# Mutations in a minibinder against a dipteran thymidylate kinase

Target, thymidylate kinase from Diptera: MSQIKRGAFIVLEGCDRCGKSTQSRKLVEYLESCSIPVKYMAFPERTSDIGQVINAYIKNKQELNDETIHLLFTANRWEHKNHILNLLNSGTTLVVDRYAYSGLAYSVAKGMSKQWCMSPESGLPRPDVVFYLKTNVATLQNRGQFGEERYETEDFQTKVARCFEDIYEMEKSYWQLIDASQSQDTIHDSLRQKVLEVLKEVENTEVNVLDWLKD

Starting minibinder: QDHDDSDDDDSREMFMKLVKMALRIFRKFYESDDSEDEEDNKKLLKILLLVLALAKGGNGEFFVALISQ

Structure prediction before any mutation:
């Protein structure tokens, strides 16, 4: 019988100024040039009702307690779950800038319980590969000034980087560490080579499920 | 006059905004196709109910168990 070849679920993670947006764009343009169906997404998705509340919070225009905002980020991913699955199962590859791992890293960096933060994410689709763009704090300082939005301080981003390292160790089987200090083209070449491998590897498989539940 | 007008009015306004948001999302799923996504819709609704409880200052510990089901 005919096999429906699904798209790959690709996520980029890392701190704010590690080049995720640039690399996501390069990757999408490359896949388009190969006539591979692809769409870009980013989390938080800021146009929905939930996303607009998140955006006001990030821009320091709305205060919410840590638990409330964490769960709003989580709900923002859940409201897009069916859209993600429909695209993947129809053969469209997704390049996604940030996902549940950002939600975990930023909330734990605030001092929240890891298990509390992970539990509501369980059941979301799991990426086929996560590119972890890693750089050090000194490189972040050299790339430019941090902005004025809520999470944009050097001290907080250092804590976030530590949290991403912990997540990398936990999720190693499908995370790939990328040295973000390399040139944009060198990074892009390694990403596109890996994506082509992942596309072939997953095309006849079901989309995986993020299993962060504690029994 | 009411002794709880200033701070309570701002908190009440934010809470009502979140309630209206949750109701719009619930209506969307209820009025559209009730497909095999029923369990995923239930998870989103449980998360939104917990958001409402925590925005009112409730104890999140009681509601974390609800999400885990």
């Amino acid at each position: 019988m005919s096999q429906i070849k699904r798209g790959a679920f690709i996520v980029l993670e890392g701190c704010d100024r590690c080049g995720k947006s640039t690399q996501s764009r390069k990757l999408v343009e490359y896949l388009e040039s190969c006539s591979i169906p692809v769409k870009y997404m980013a989390f938080p998705e800021r146009t929905s009702d939930i996303g607009q509340v998140i955006n006001a919070y990030i821009k320091n225009k709305q205060e919410l307690n840590d638990e409330t905002i964490h769960l709003l980020f989580t709900a923002n991913r859940w409201e897009h779950k069916n859209h993600i699955l429909n695209l993947l199962n129809s053969g469209t590859t997704l390049v996604v800038d940030r996902y549940a791992y950002s939600g975990l890293a930023y909330s734990v960096a605030k001092g929240m319980s890891k298990q509390w933060c992970m539990s509501p994410e369980s059941g979301l689709p799991r990426p086929d590969v996560v590119f972890y763009l890693k750089t050090n704090v000194a490189t972040l300082q050299n790339r430019g000034q941090f902005g004025e939005e809520r999470y944009e301080t050097e001290d907080f981003q250092t804590k976030v980087a530590r949290c991403f390292e912990d997540i990398y160790e936990m999720e190693k089987s499908y995370w790939q560490l990328i040295d973000a200090s390399q040139s944009q083209d060198t990074i892009h070449d390694s990403l596109r080579q890996k994506v082509l491998e992942v596309l072939k590897e997953v095309e006849n498989t079901e989309v995986n499920v993020l299993d962060w539940l504690k029994d | 006059q009411d002794h709880d007008d200033s701070d309570d009015d701002d908190s009440r306004e934010m809470f009502m905004k979140l309630v209206k948001m949750a109701l719009r999302i619930f209506r969307k799923f209820y009025e559209s196709d009730d497909s095999e996504d029923e369990e995923d819709n239930k998870k989103l609704l449980k998360i939104l109910l917990l958001v409402l409880a925590l925005a009112k200052g409730g104890n999140g510990e009681f509601f974390v168990a609800l999400i885990s089901q």

All structures and outcomes here were computed, with each candidate judged by its predicted interface rather than by experiment.

## Helix 2 and the flanking contacts

The first candidate combined Asp37Pro, Asp40Ile and Lys43Glu in binder helix 2. Asp37 had hydrogen-bonded to target Asn82, Asp40 had formed a salt bridge with Lys81, and Lys43 had met Trp78, Pro120 and the Ser122 backbone. Predicted binding was greatly reduced, and the starting sequence remained the working design. The binder could not be placed reliably, perhaps because several polar contacts were disturbed at once.

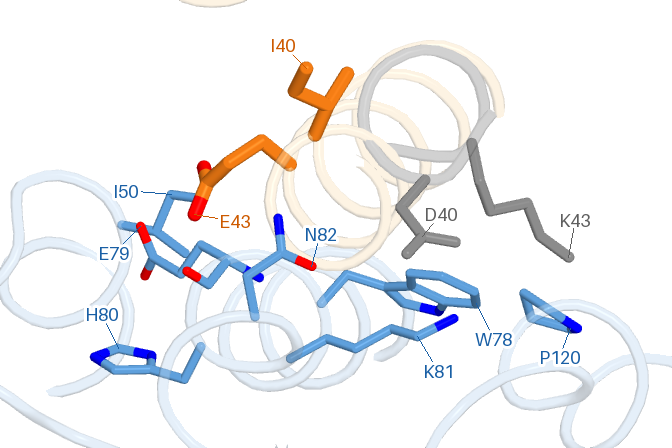
Lys43Glu and Asp40Ile, laid onto the earlier pose near target Trp78, Lys81 and Pro120, with old side chains gray, new ones orange and target residues blue. Each close-up shows one of several predicted models, with close polar atoms joined by dashes; some don't hold up in repeat predictions, and the text doesn't count them.

Arg24Lys altered the helix 1 partner in a salt bridge with target Asp49, while Ser68His replaced a loop residue that grazed target Ser119 and Leu213. This candidate came out behind in the prediction and was dropped. Its pose was too uncertain to suggest a cause.

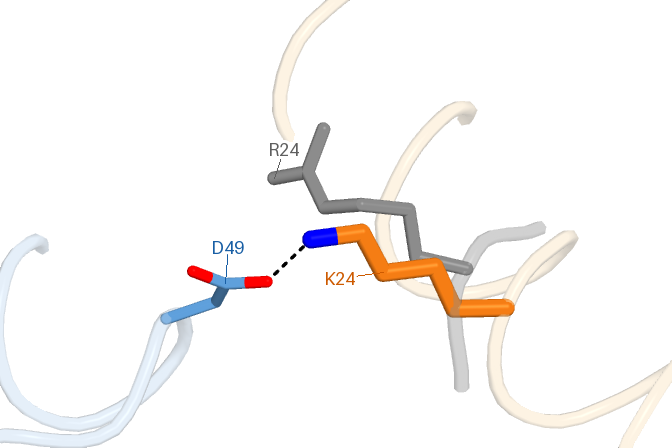
Arg24Lys beside target Asp49.

Asp4Thr, Leu50Ala and Val64Ile followed. Asp4 had no lasting contact, Leu50 lay against target Leu71, and Val64, in helix 3, rested on target Trp116. The modelled interface improved, and this became the working design. Ala50 only brushed Leu71, Ile64 reached both Trp116 and Pro120, and binder Ala55 gained a backbone hydrogen bond to target Thr68. A smaller residue at 50 and a larger one at 64 may have seated the binder better, although neither was tested alone.

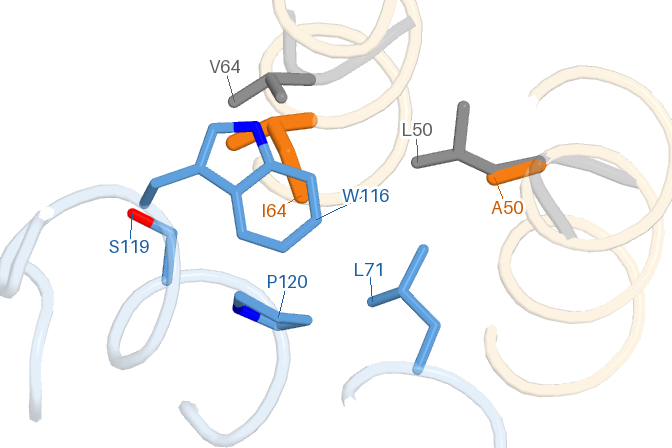
Val64Ile and Leu50Ala with target Leu71, Trp116, Ser119 and Pro120.

The next candidate paired Arg24Lys, at the bridge to target Asp49, with Lys43Ile, at the contact with Trp78, Pro120 and Ser122. It was inferior by the score and was set aside. Lys24 kept the bridge, but Ile43 retained only Trp78. Despite gains elsewhere, binder Ile25 left target Ile50 and the Ala55 hydrogen bond disappeared. Losing the lysine's bond to the Ser122 backbone may have loosened the arrangement.

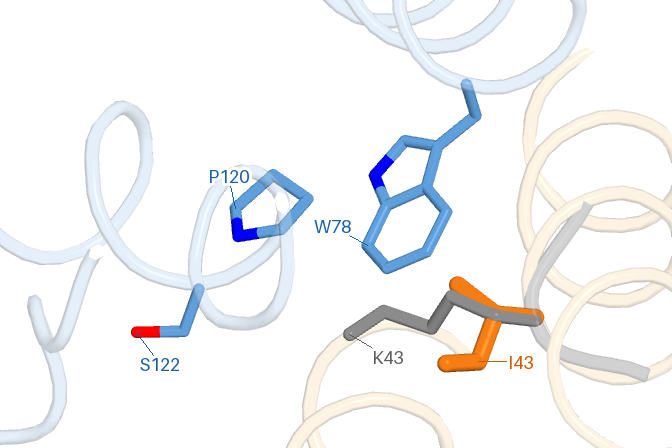
Lys43Ile with target Trp78, Pro120 and Ser122.

## Helix 1 and the Asp49 region

Met21Ile changed a residue spanning target Asp49, Ile50 and Leu72. It came with Asp37Leu, at the hydrogen bond to Asn82, and Ser68His, near Ser119. Predicted binding was essentially unchanged, so the working design stood. Ile21 kept only Asp49 and Leu37 made no lasting contact, but His68 hydrogen-bonded to Ser119 and binder Leu18 took up Leu72. Gains and losses probably cancelled.

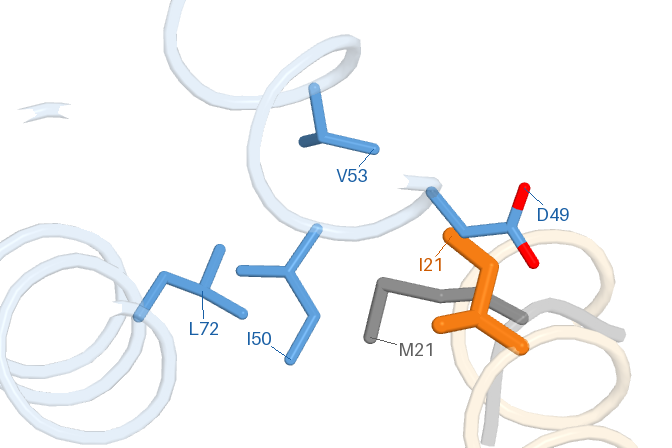
Met21Ile with target Asp49, Ile50, Val53 and Leu72.

Lys17Met, Met21Lys and Ile67Leu were then combined. Lys17 had skimmed target Gln62, Met21 had covered Asp49, Ile50 and Leu72, and Ile67 had rested on Pro120. The result was a poorer predicted binder and was discarded. Met17 met Asp49, Lys21 formed a salt bridge with target Glu79, and Leu67 held Pro120 only loosely. Binder Ile25 left target Ile50, and binder Leu54 lost its backbone bond to Asn65. The new bridge apparently did not repay these losses.

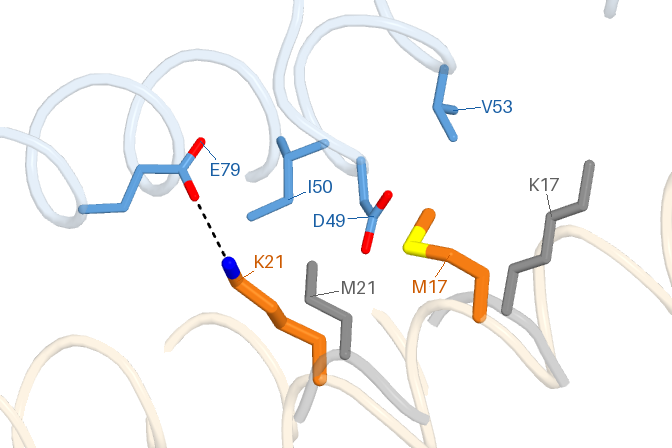
Met21Lys and Lys17Met near target Asp49, Ile50, Val53 and Glu79, with the old binder laid onto the new pose.

## The hydrophobic surface from Trp78 to Trp116

Ile64Ser and Ile67Val altered the helix 3 pair that covered target Trp116 and Pro120. The modelled interface deteriorated sharply, and the mutations were not kept. No dependable pose emerged. Both side chains had shrunk and one had become polar, which plausibly left these nonpolar rings poorly covered.

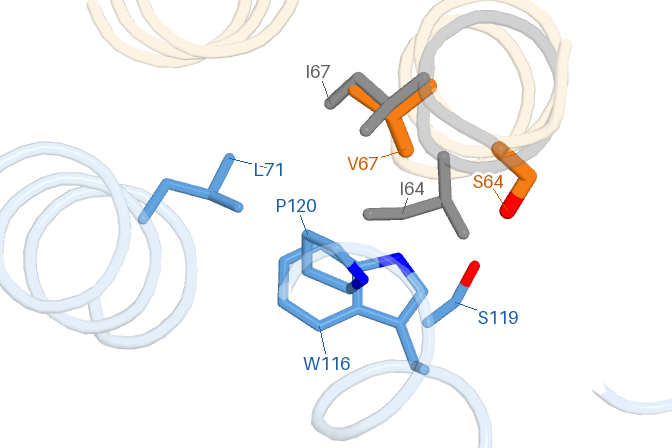
Ile64Ser and Ile67Val with target Leu71, Trp116, Ser119 and Pro120.

Leu44Asn replaced a residue lying against target Ala75 and Glu79, and Glu61Asp shortened one at the edge of Trp116. This candidate fell far behind in the prediction and was rejected. Its placement was also uncertain. An amide at 44 would be costly to bury against Ala75, although Asp61 may have contributed.

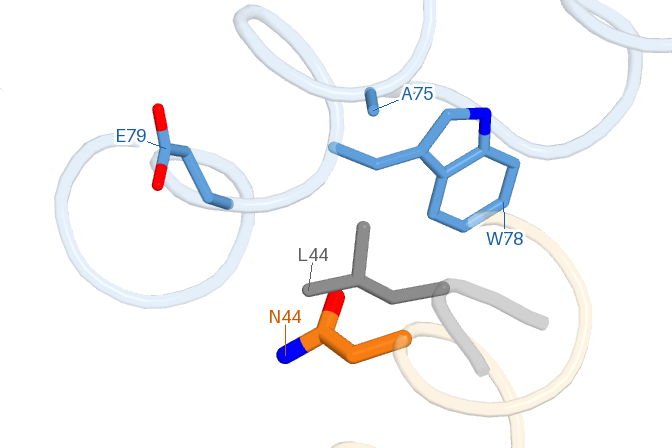
Leu44Asn with target Ala75, Trp78 and Glu79.

Leu54Ala was tried with Ser68His. Leu54 had touched target Glu67 and Trp116 and made a backbone hydrogen bond to Asn65, while Ser68 had only grazed Ser119 and Leu213. The candidate was superior by the score and became the working design. Ala54 kept the backbone bond and sat against target Glu67 and Thr68. His68 bonded to the Ser119 backbone and lay against Ser122 and Leu213, while binder Lys43 lost its bond to Ser122. Alanine may have allowed a snug approach, and histidine seemingly reached surface that serine could not.

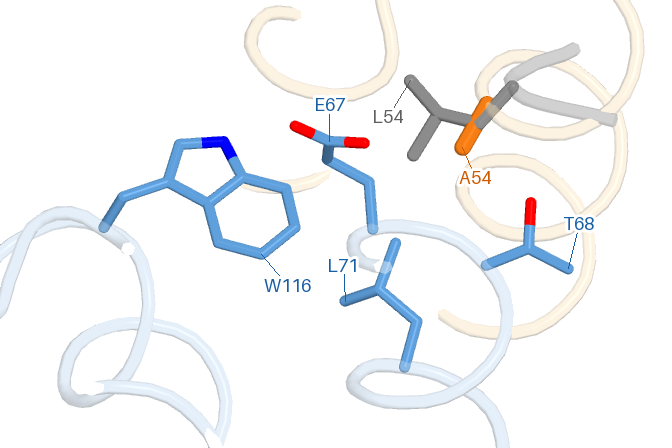
Leu54Ala with target Glu67, Thr68, Leu71 and Trp116.

## Contacts along helices 1 and 2

Arg24Lys and Lys43Ile were applied to this new background, in which Arg24 bridged to target Asp49 and Lys43 touched only Trp78. Predicted binding improved, and both were carried forward. Lys24 kept the bridge and also lay against Asp49, Ile43 stayed on Trp78, and binder Asn59 settled against Trp116. The same pair had lost earlier, but Lys43 now had no hydrogen bond to give up, which may explain the reversal.

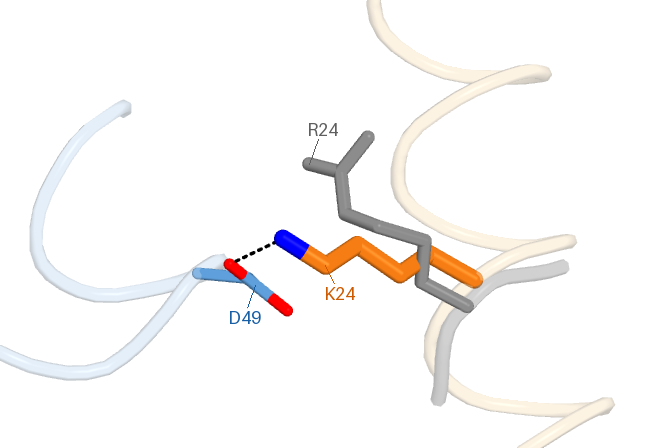
Arg24Lys with target Asp49.

Leu18Tyr, Asn59Ser and Glu61Lys came next. Leu18 had lightly touched target Val53, Leu64, Thr68 and Leu72. Asn59 had rested on Trp116 and made a backbone hydrogen bond to it, with Glu61 just reaching the same residue. This was a much poorer predicted binder, and it was abandoned. Tyr18 pressed against Thr68 and Leu72, but binder Met14, Met21 and Ile25 each lost a hydrophobic partner, suggesting that the ring displaced helix 1. Ser59 scarcely reached Trp116, and Lys61 had no stable contact.

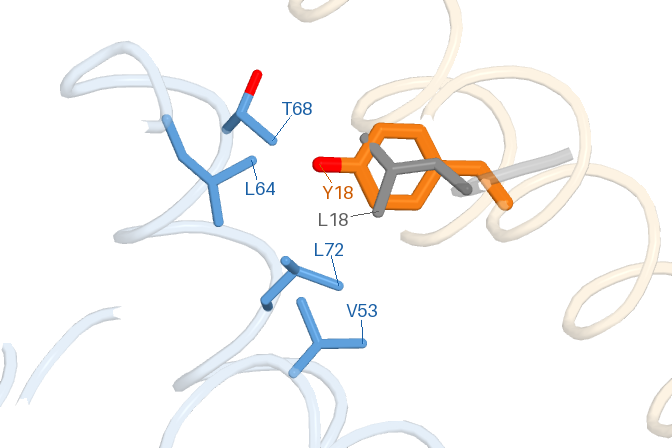
Leu18Tyr with target Val53, Leu64, Thr68 and Leu72.

Met21Leu and Ile25Glu changed the two binder residues on target Ile50, the first of which also met Asp49 and Leu72. The modelled interface deteriorated, leaving the working design in place. Leu21 kept Asp49 and Ile50, whereas Glu25 had no consistent partner. A carboxylate was probably a poor match for a hydrophobic residue with an acidic neighbor.

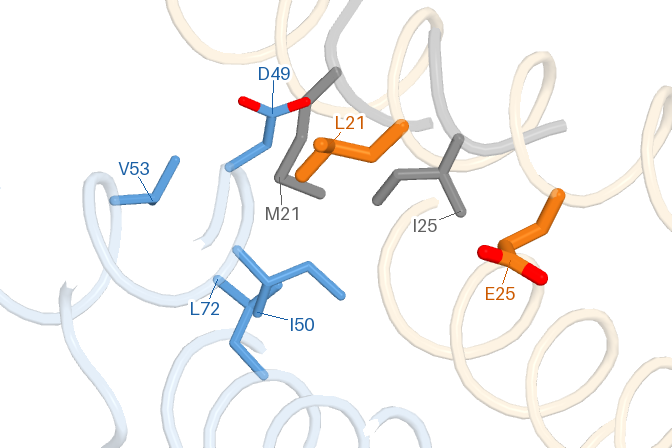
Met21Leu and Ile25Glu with target Asp49, Ile50, Val53 and Leu72.

Met21Ile, Tyr30Ala and Asp37Leu were tested together. Met21 still spanned target Asp49, Ile50 and Leu72, Tyr30 had no regular contact, and Asp37 hydrogen-bonded to Asn82. The candidate came out ahead in the prediction and was adopted as the working design. Ile21 touched only Asp49, binder Leu18 covered Leu72, and Leu37 lay against Asn82. The mutations at 21 and 37 had earlier been part of a neutral candidate, so Tyr30Ala or the altered background may have mattered; the contacts did not clearly explain the gain.

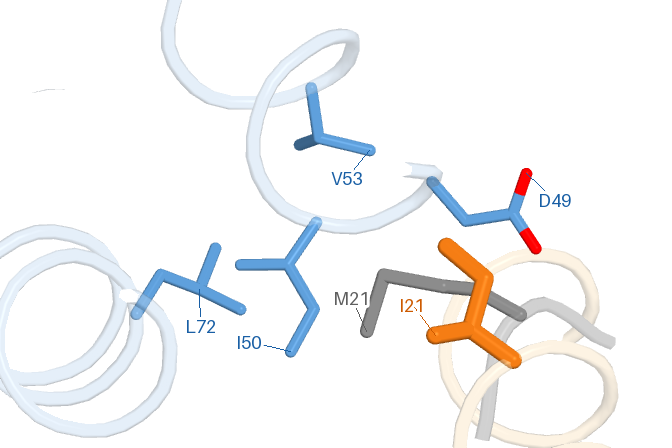
Met21Ile beside target Asp49, Ile50, Val53 and Leu72.

## The middle of helix 2 and the N-terminal region

Leu44Thr was paired with Glu61Asp. Leu44 now contacted target Ala75, Trp78 and Glu79, while Glu61 had no persistent partner. Predicted binding was strongly reduced, and the pair was not retained. Thr44 made only glancing contact with all three, probably because it was too short. Asp61 hydrogen-bonded to Trp116, but binder Asn59 lost its own bond there.

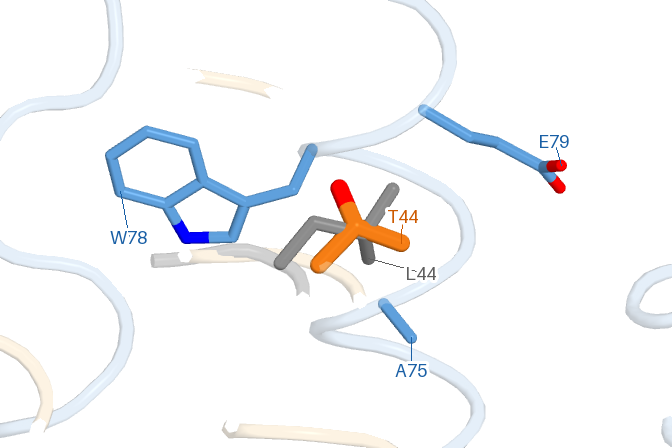
Leu44Thr with target Ala75, Trp78 and Glu79.

Another candidate joined Leu44Thr, at that same patch, with Asp10Lys and Ala53Tyr, at positions without lasting target contact. It was far inferior by the score and was dropped. Thr44 again fell short of its partners, Lys10 and Tyr53 gained none, and binder Leu37 left target Asn82. Large losses with different accompanying mutations pointed to removal of Leu44 as the likely common cause.

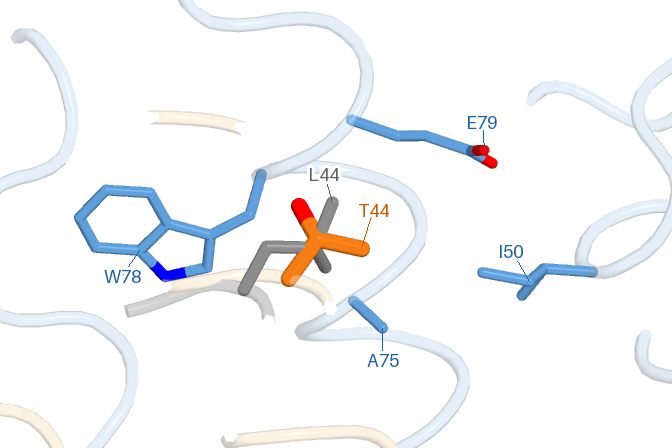
Leu44Thr with target Ile50, Ala75, Trp78 and Glu79.

Gln1Asn and Asp10Lys changed two N-terminal residues with no sustained target contact. Predicted binding stayed about the same, and the working design was kept. Neither new side chain engaged the target, consistent with these positions lying outside the interface.

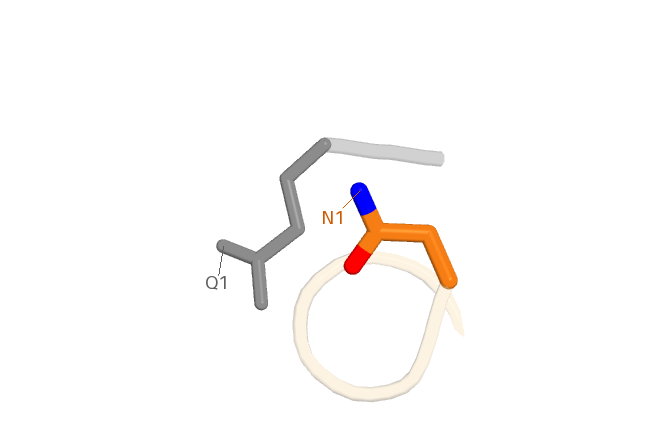
Gln1Asn, with the old binder laid onto the new pose and no target residue near enough to be drawn.

## The complete interface

The best design overall was the working design established by Met21Ile, Tyr30Ala and Asp37Leu. It also carried Asp4Thr, Arg24Lys, Lys43Ile, Leu50Ala, Leu54Ala, Val64Ile and Ser68His. It was a far better predicted binder than the starting sequence, and its interface was modelled with confidence.

Final minibinder: QDHTDSDDDDSREMFMKLVKIALKIFRKFAESDDSELEEDNKILLKILLAVLAAAKGGNGEFFIALIHQ

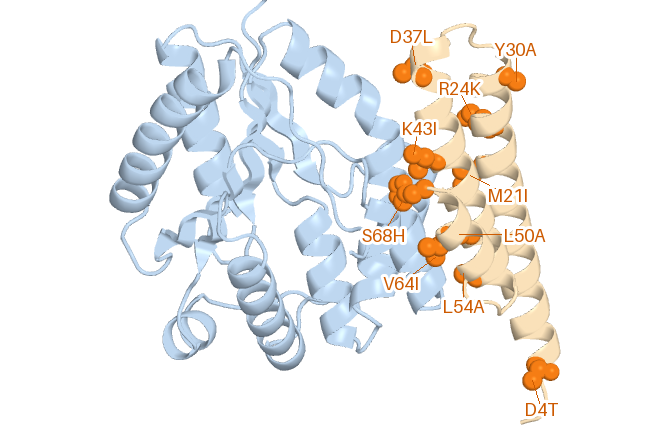
The final complex, with the target pale blue, the binder pale orange and side chains that differ from the start shown as orange spheres.

The predictions favored hydrophobic coverage of the target's helical face, although mutations were always made in groups and individual roles remain inferences. Binder Leu44 appeared central on target Ala75, Trp78 and Glu79, supported by Ile43 and Ile47 on Trp78 and Val51 on Leu71 and Leu72. Isoleucines at binder positions 64 and 67 suited Trp116 and Pro120. In helix 1, Met14 covered target Val53 and Leu64, Leu18 covered Leu72, and Ile25 covered Ile50; every candidate seen to lose that last contact fell behind.

Around this core, the predictions favored small residues at binder positions 50 and 54, with backbone hydrogen bonds from 54, 55 and 59 to target Asn65, Thr68 and Trp116. The favored designs kept a positive charge at 24 for Asp49 and Asp40 for Lys81, and placed histidine at 68 beside Ser119 and Ser122. The changes to avoid, as far as the predictions showed, were short polar residues at 44 or 64, charges at 21 or 25, a bulky ring at 18, and proline at 37 combined with loss of the neighboring polar contacts.